# Nanobody substitutions against competence protein ComFB

The target is competence protein ComFB from Bacillota: MAIEDRMYDFSVRIAEIVRYLKENDSGFPLCDKLLDCVISAGIFIRKDNYQEAADNLQQISYILEMAVKSGYLTERQSQPILSDCHELLTAVTDAKQ

The starting nanobody, numbered sequentially along its chain: QVQLQESGGGLVQPGGSLRLSCAASGFTFSSYKMYWVRQAPEKGLEWVSTISGDGGFTYYKDSVKGRFTVSRDNAKNTLYLQMNSLKPEDAAQYYCAALRSTGSTINYYRGQGTQVTVSS

Predicted complex (target, then binder):
Amino acid sequence: MAIEDRMYDFSVRIAEIVRYLKENDSGFPLCDKLLDCVISAGIFIRKDNYQEAADNLQQISYILEMAVKSGYLTERQSQPILSDCHELLTAVTDAKQ
Amino acid sequence: QVQLQESGGGLVQPGGSLRLSCAASGFTFSSYKMYWVRQAPEKGLEWVSTISGDGGFTYYKDSVKGRFTVSRDNAKNTLYLQMNSLKPEDAAQYYCAALRSTGSTINYYRGQGTQVTVSS
């Protein structure tokens, strides 16, 4: 699967996670940043700017782990999306080389 | 100067086990997510597993879940990959890696790799 298609699928998964996080009464405060990062990563991949795409993917990984540590997600809920994130990050860094 | 040294590869039969090690130096090991990646001949780099700096989060490629276990010993600056129930499709050069973004550049530190061969 091409990197752009994998990024699109990942972006859909992030949007679903954000919807879930916003439906809680307390709301996860970094939802907007999470969306900004995934939109930016997608744009940078389409422009072949894999350096900036990787940076945004790393931020997504950090934000989602913060959501787990602060109780907005369980580890089980986060495992599939974070696994996809790390796989995509590896693919993006391989394309740069 | 960053150094990563993989070891523990070898030849095993299908269904066998291997434990890979990666000795790290030249950076604050406990601060970095560490990756296991692999490359079969004439293929691109394939992500296998990731572990967070403190070891609290582990992630796996679907095809290795339940068979592989990533771990780290931050006192020894060493990363491990326990590989059980090995299959021919697991044969590859395995690398440990650390990834750091510094804004406009990304530093991908990777060792020389260790070869895993699975033969019937």

All structures and outcomes here are computed predictions, not laboratory measurements.

## p.Ser101Arg and p.Ile106Leu

In the binder's CDR3, Ser101 hydrogen-bonds to target Asp55, while Ile106 touches target Gln51 and Ala54 and makes backbone hydrogen bonds with Gln51 and Lys96. How do these substitutions change predicted affinity?

They probably lower it greatly. No reliable binding pose emerges, so the cause is unclear, although arginine may be too long for serine's place. The starting design remains the parent, the best design so far.

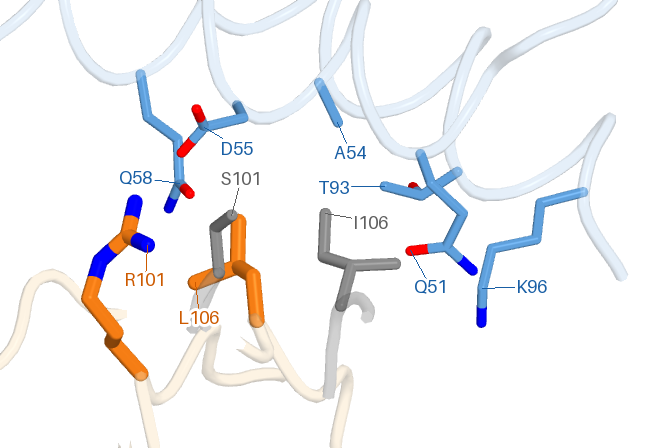
p.Ser101Arg and p.Ile106Leu overlaid on the parent's pose, with old side chains gray, new ones orange, and target residues, including Gln51, Ala54 and Asp55, blue. Here and below, any dashes link polar atoms that lie close in one sampled model; the description keeps to bonds found in a majority of the models.

## p.Thr58Asn and p.Tyr59Asn

In CDR2, Thr58 makes a backbone hydrogen bond with target Gln79. Binder Tyr59 hydrogen-bonds to target Glu65 and rests against Gln79, Leu82 and His86. How does this mutant bind compared with the parent?

It is predicted to bind far more weakly and is dropped. Its placement is uncertain, but a short amide plausibly cannot cover the surface that tyrosine's ring does.

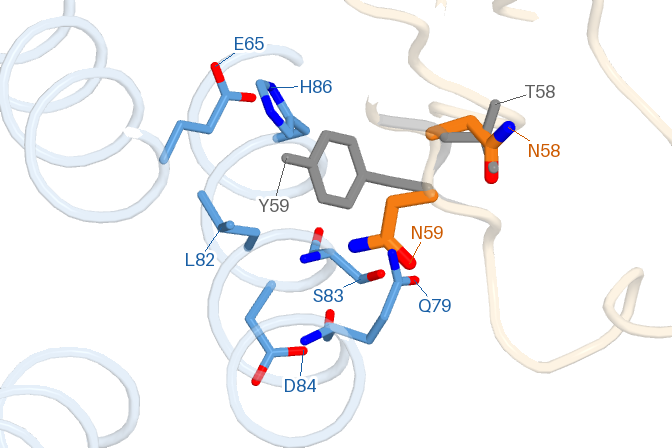
p.Thr58Asn and p.Tyr59Asn on the parent's pose, near target Glu65, Gln79, Leu82 and His86.

## p.Tyr59Asn and p.Gly103Asn

The ring against target Leu82 and His86 is replaced again, now alongside CDR3's Gly103, which has no lasting target contact. Is this mutant an improvement?

No, it is a large predicted step backward, with no dependable pose, and the parent stays. Suspicion falls on the shared Asn59, although losing glycine could also restrict the loop.

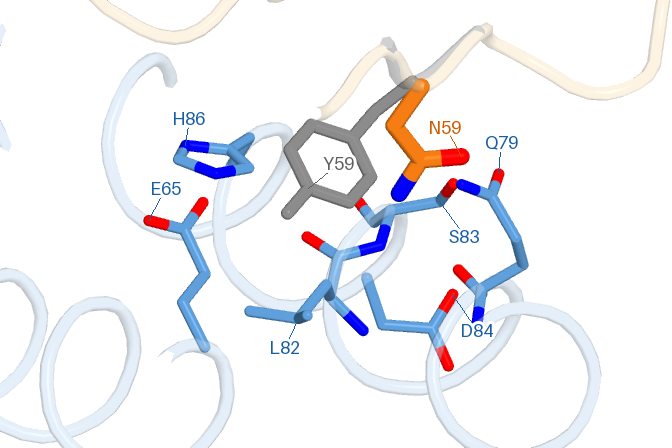
p.Tyr59Asn on the parent's pose, beside target Glu65, Gln79, Leu82 and His86.

## p.Thr50Asn and p.Phe57Trp

In CDR2, Thr50 touches target His86, and Phe57 lies against target Glu65, Val68 and Lys69. What do these substitutions do to complex formation?

It is predicted to be strongly disfavoured, so neither is kept. The new contacts are unresolved. Tryptophan might crowd the target helix, or asparagine might fit poorly against His86.

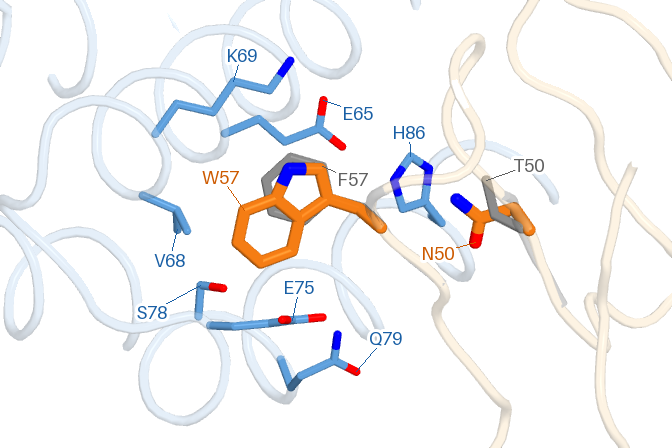
p.Thr50Asn and p.Phe57Trp on the parent's pose, with target Glu65, Val68, Lys69 and His86.

## p.Thr58Ser and p.Ser104Thr

Binder Thr58 has its backbone bond with target Gln79, while CDR3's Ser104 only grazes target Gln51 and Glu52. Are these substitutions likely to hurt the interaction?

No, the predicted interaction stays about the same, and the parent is retained. Ser58 keeps the backbone bond, which should not need threonine's methyl group, and Thr104 makes no persistent contact. The binder's Ser101 loses its bond to target Asp55, and its Ile106 leaves target Ala54, suggesting that neither contact is essential.

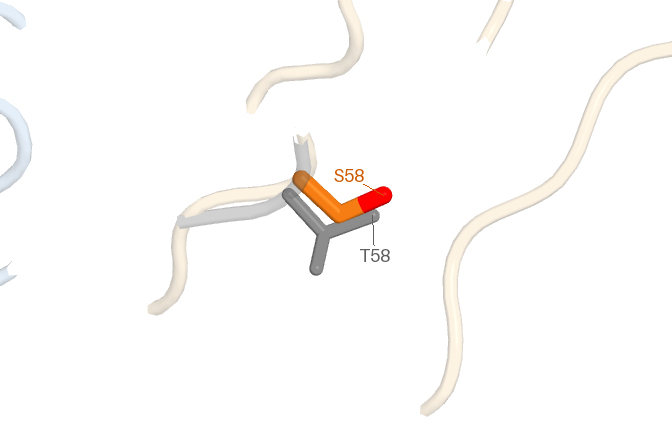
p.Thr58Ser, with no target residue near enough to draw.

## p.Thr58Phe and p.Tyr108Leu

Binder Thr58 bonds with target Gln79, and CDR3's Tyr108 leans on target Thr93. Does this mutant become less sticky toward the target?

Yes, it is predicted to be much less sticky, and is set aside. It has no trustworthy pose. Added bulk at position 58 and the missing ring at 108 are both possible causes.

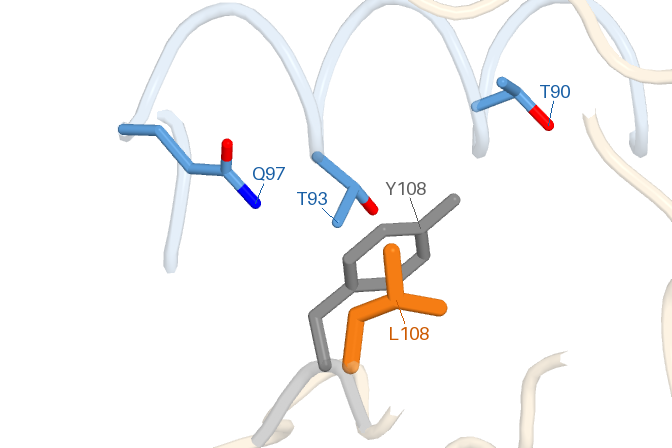
p.Tyr108Leu near target Thr90, Thr93 and Gln97.

## p.Lys33Met and p.Phe57Val

CDR1's Lys33 forms a salt bridge with target Glu65 and touches His86. Binder Phe57 covers target Glu65, Val68 and Lys69. How does predicted affinity change?

It probably falls sharply, and the parent stands. The complex cannot be modelled confidently, but removing a charge and a ring together may strip away the hold around target Glu65.

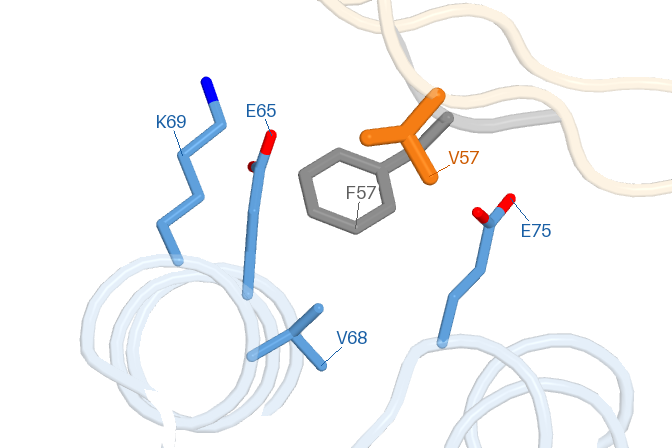
p.Phe57Val beside target Glu65, Val68, Lys69 and Glu75.

## p.Lys33Asn and p.Leu99Tyr

Binder Lys33 pairs with target Glu65. CDR3's Leu99 touches target Gln58 and Leu89, with a backbone hydrogen bond to Gln58. How does this mutant bind compared with the parent?

It is predicted to bind more tightly and becomes the parent. Asn33 gives up the salt bridge and only brushes target Ser61 and His86. Tyr99 leaves target Gln58, lies against Leu89 and Thr93, and hydrogen-bonds to Thr90 and Thr93. Binder Tyr35 also reaches target Leu89. A hydroxyl-bearing ring plausibly suits this leucine and threonine patch, though neither substitution is tested alone.

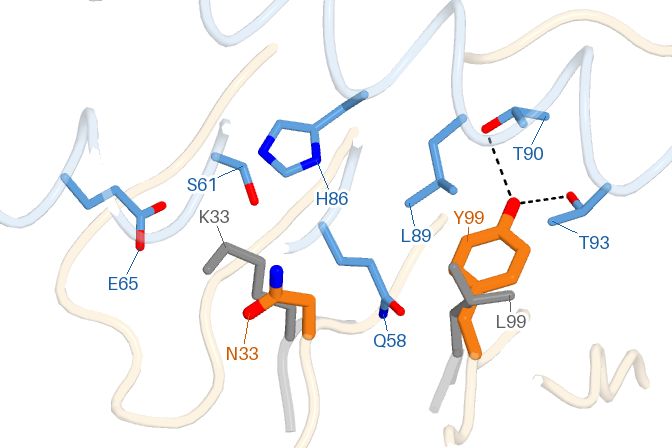
p.Lys33Asn and p.Leu99Tyr with target Glu65, His86, Leu89, Thr90 and Thr93.

## p.Phe57Tyr and p.Tyr99Leu

Binder Phe57 sits on target Glu65, Val68 and Lys69, while binder Tyr99 bonds to target Thr90 and Thr93. Is this mutant an improvement?

No, it is a predicted step backward and is not kept. Tyr57 touches only target Glu65, and Leu99 meets target Gln58, Leu89 and Thr93 without hydrogen bonds. Binder Asp54 also loses its salt bridge to target Lys69. Such losses seem to outweigh new contacts with target Thr90 and Asp94.

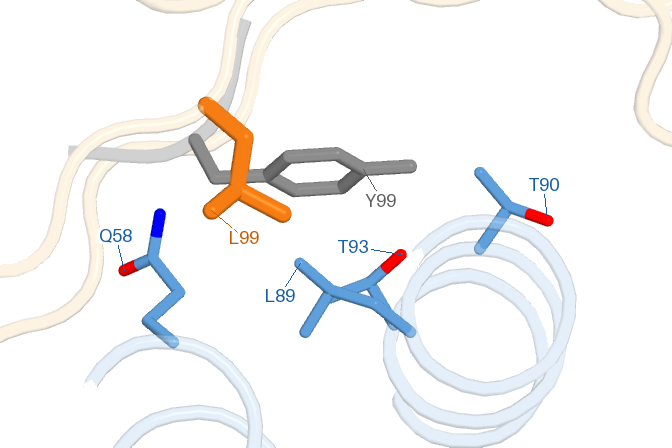
p.Tyr99Leu among target Gln58, Leu89, Thr90 and Thr93.

## p.Tyr59His and p.Tyr99Thr

Binder Tyr59 bonds to target Glu65 and spans Gln79, Leu82, Ser83 and His86. Binder Tyr99 engages target Leu89, Thr90 and Thr93. What happens to complex formation?

It is predicted to be heavily disfavoured, leaving the parent unchanged. No convincing pose is found. Both replacements are smaller and may leave gaps along the target helix.

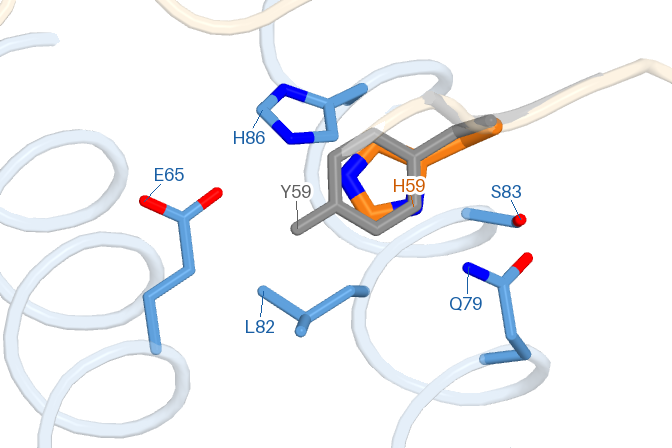
p.Tyr59His on the parent's pose, near target Glu65, Gln79, Leu82 and His86.

## p.Phe57Tyr and p.Ile106Leu

Binder Phe57 contacts target Glu65, Val68 and Lys69. Binder Ile106 touches target Gln51 and Ala54, with a backbone bond to Lys96. Is this pair likely to hurt the interaction?

No, it is predicted to help, and the mutant becomes the parent. Tyr57 rests on target Val68, Lys69 and Glu75. Leu106 lies along target Ala54, Asp55 and Gln58, with a backbone bond to Gln51. Framework Leu45 gains contact with target Thr90 and a backbone bond to Asp94, while binder Tyr59 loses its bond to target Glu65.

Leucine's different branching may fit this helix better. Yet each substitution also appears in an earlier, poorer mutant, so any benefit seems to depend on the accompanying residues.

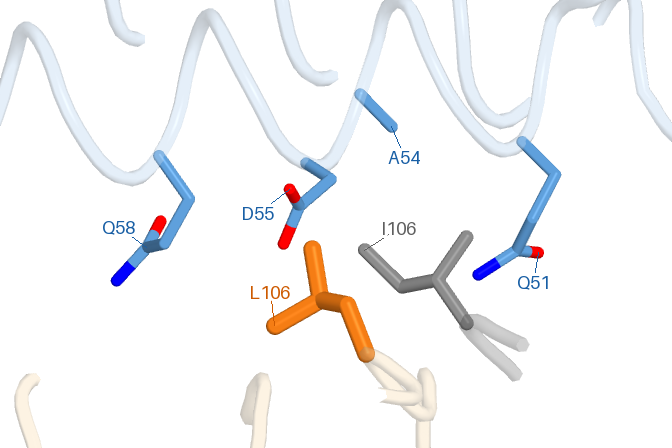
p.Ile106Leu beside target Gln51, Ala54, Asp55 and Gln58.

## p.Thr50Tyr and p.Leu106Gln

Binder Thr50 meets target His86, and binder Leu106 covers target Ala54, Asp55 and Gln58. Does this mutant become less sticky?

Yes, far less sticky in the prediction, so the parent stays. With no reliable pose, the reasons are tentative: tyrosine may overfill the space at target His86, and glutamine makes a nonpolar contact polar.

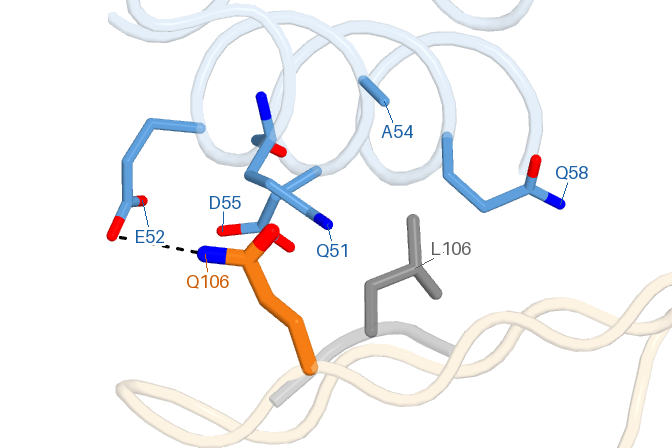
p.Leu106Gln near target Gln51, Ala54, Asp55 and Gln58.

## p.Ser52Asn and p.Tyr99Gln

CDR2's Ser52 skims target Glu65. In this parent, Tyr99 touches target Leu89 and hydrogen-bonds to Thr93. How does predicted affinity respond?

It probably drops steeply, and the mutant is discarded without a settled pose. Glutamine can hydrogen-bond but may miss the ring's packing, and Asn52 could also contribute.

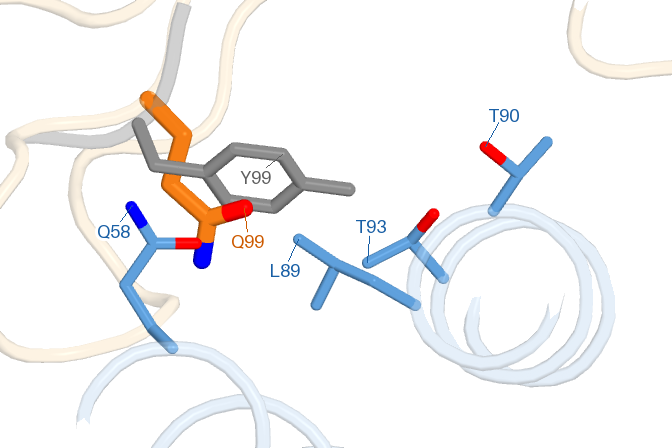
p.Tyr99Gln with target Gln58, Leu89, Thr90 and Thr93.

## p.Tyr35Phe and p.Tyr59Leu

CDR1's Tyr35 hydrogen-bonds to target His86 and presses against it and Leu89. Binder Tyr59 covers target Gln79, Leu82 and His86. How does this mutant bind relative to the parent?

It is expected to bind much more weakly and is not carried forward. Its pose is uncertain, but losing a hydroxyl and a ring could loosen the grip on target His86.

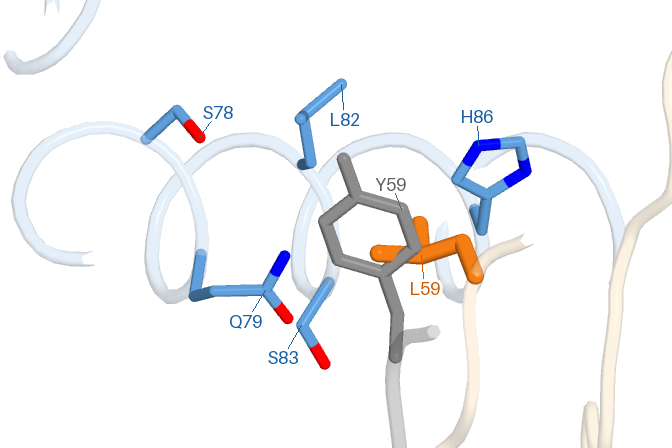
p.Tyr59Leu beside target Gln79, Leu82 and His86.

## p.Tyr59Asn and p.Thr105Gly

Binder Tyr59 lies on target Gln79, Leu82 and His86, whereas CDR3's Thr105 scarcely reaches target Gln51. Does this mutant improve on the parent?

No, it is a large predicted setback with no clear pose, and the parent remains. Loss of the ring is again the likeliest cause, although glycine may also loosen CDR3.

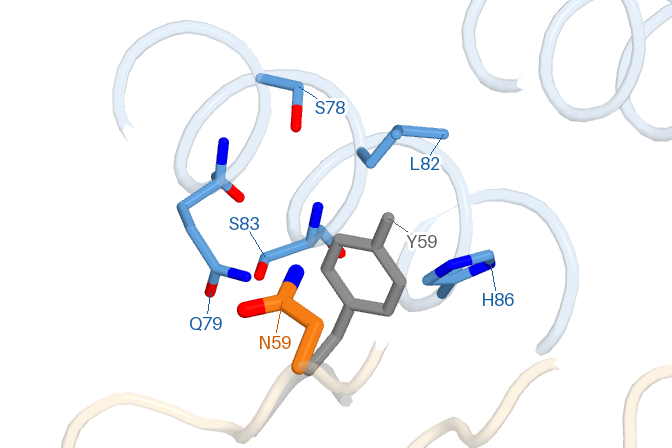
p.Tyr59Asn on the parent's pose, with target Gln79, Leu82 and His86.

## p.Asp54Asn and p.Leu106Val

CDR2's Asp54 forms a salt bridge with target Lys69, and binder Leu106 spans target Ala54, Asp55 and Gln58. What is the effect on complex formation?

It is predicted to be strongly disfavoured, and neither substitution is kept. Asn54 holds no stable contact. Val106 makes backbone bonds with target Gln51 and Asp55 but packs against Asp55 alone. The lost charge and shorter reach may both matter.

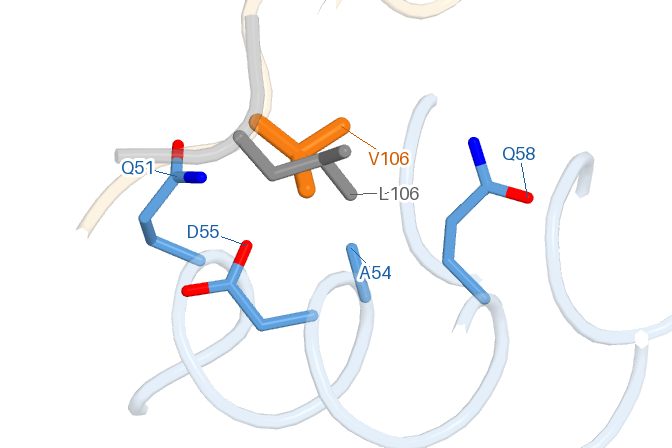
p.Leu106Val near target Gln51, Ala54, Asp55 and Gln58.

## The resulting design

The best design carries p.Lys33Asn, p.Phe57Tyr, p.Leu99Tyr and p.Ile106Leu, has a confidently modelled interface, and is predicted to bind better than the start: QVQLQESGGGLVQPGGSLRLSCAASGFTFSSYNMYWVRQAPEKGLEWVSTISGDGGYTYYKDSVKGRFTVSRDNAKNTLYLQMNSLKPEDAAQYYCAAYRSTGSTLNYYRGQGTQVTVSS

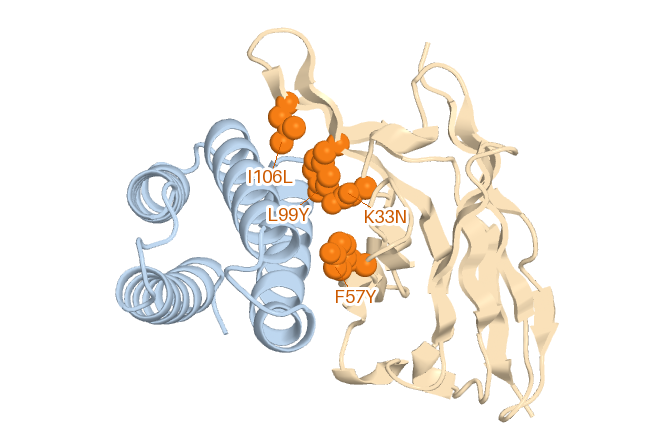
The whole final complex, with the target pale blue, the binder pale orange and the side chains that differ from the start as orange spheres.

## What ComFB wants from a binder

The predictions favor aromatic side chains around target His86, supplied by binder Tyr35, Trp47 and Tyr59, with a compact Thr50 alongside. Further along that helix, they favor binder Tyr99, which combines packing against target Leu89 with a hydrogen bond to Thr93, supported by binder Leu45 and Tyr108.

Elsewhere, they favor tyrosine or phenylalanine at binder position 57 against target Val68 and Lys69, and leucine or isoleucine at 106 near target Ala54. Binder Asp54 and Lys61 supply opposite charges for target Lys69 and Glu87, respectively. The salt bridge from binder Lys33 appears dispensable, at least alongside Tyr99.

Substitutions always come in pairs here, so single-position lessons are inferences. The clearest is to avoid shrinking binder Tyr59, since every mutant with asparagine, histidine or leucine there fares far worse. More tentatively, the predictions argue against removing the ring at binder position 99, neutralizing Asp54, replacing Thr50 with larger residues, or making position 106 shorter or polar.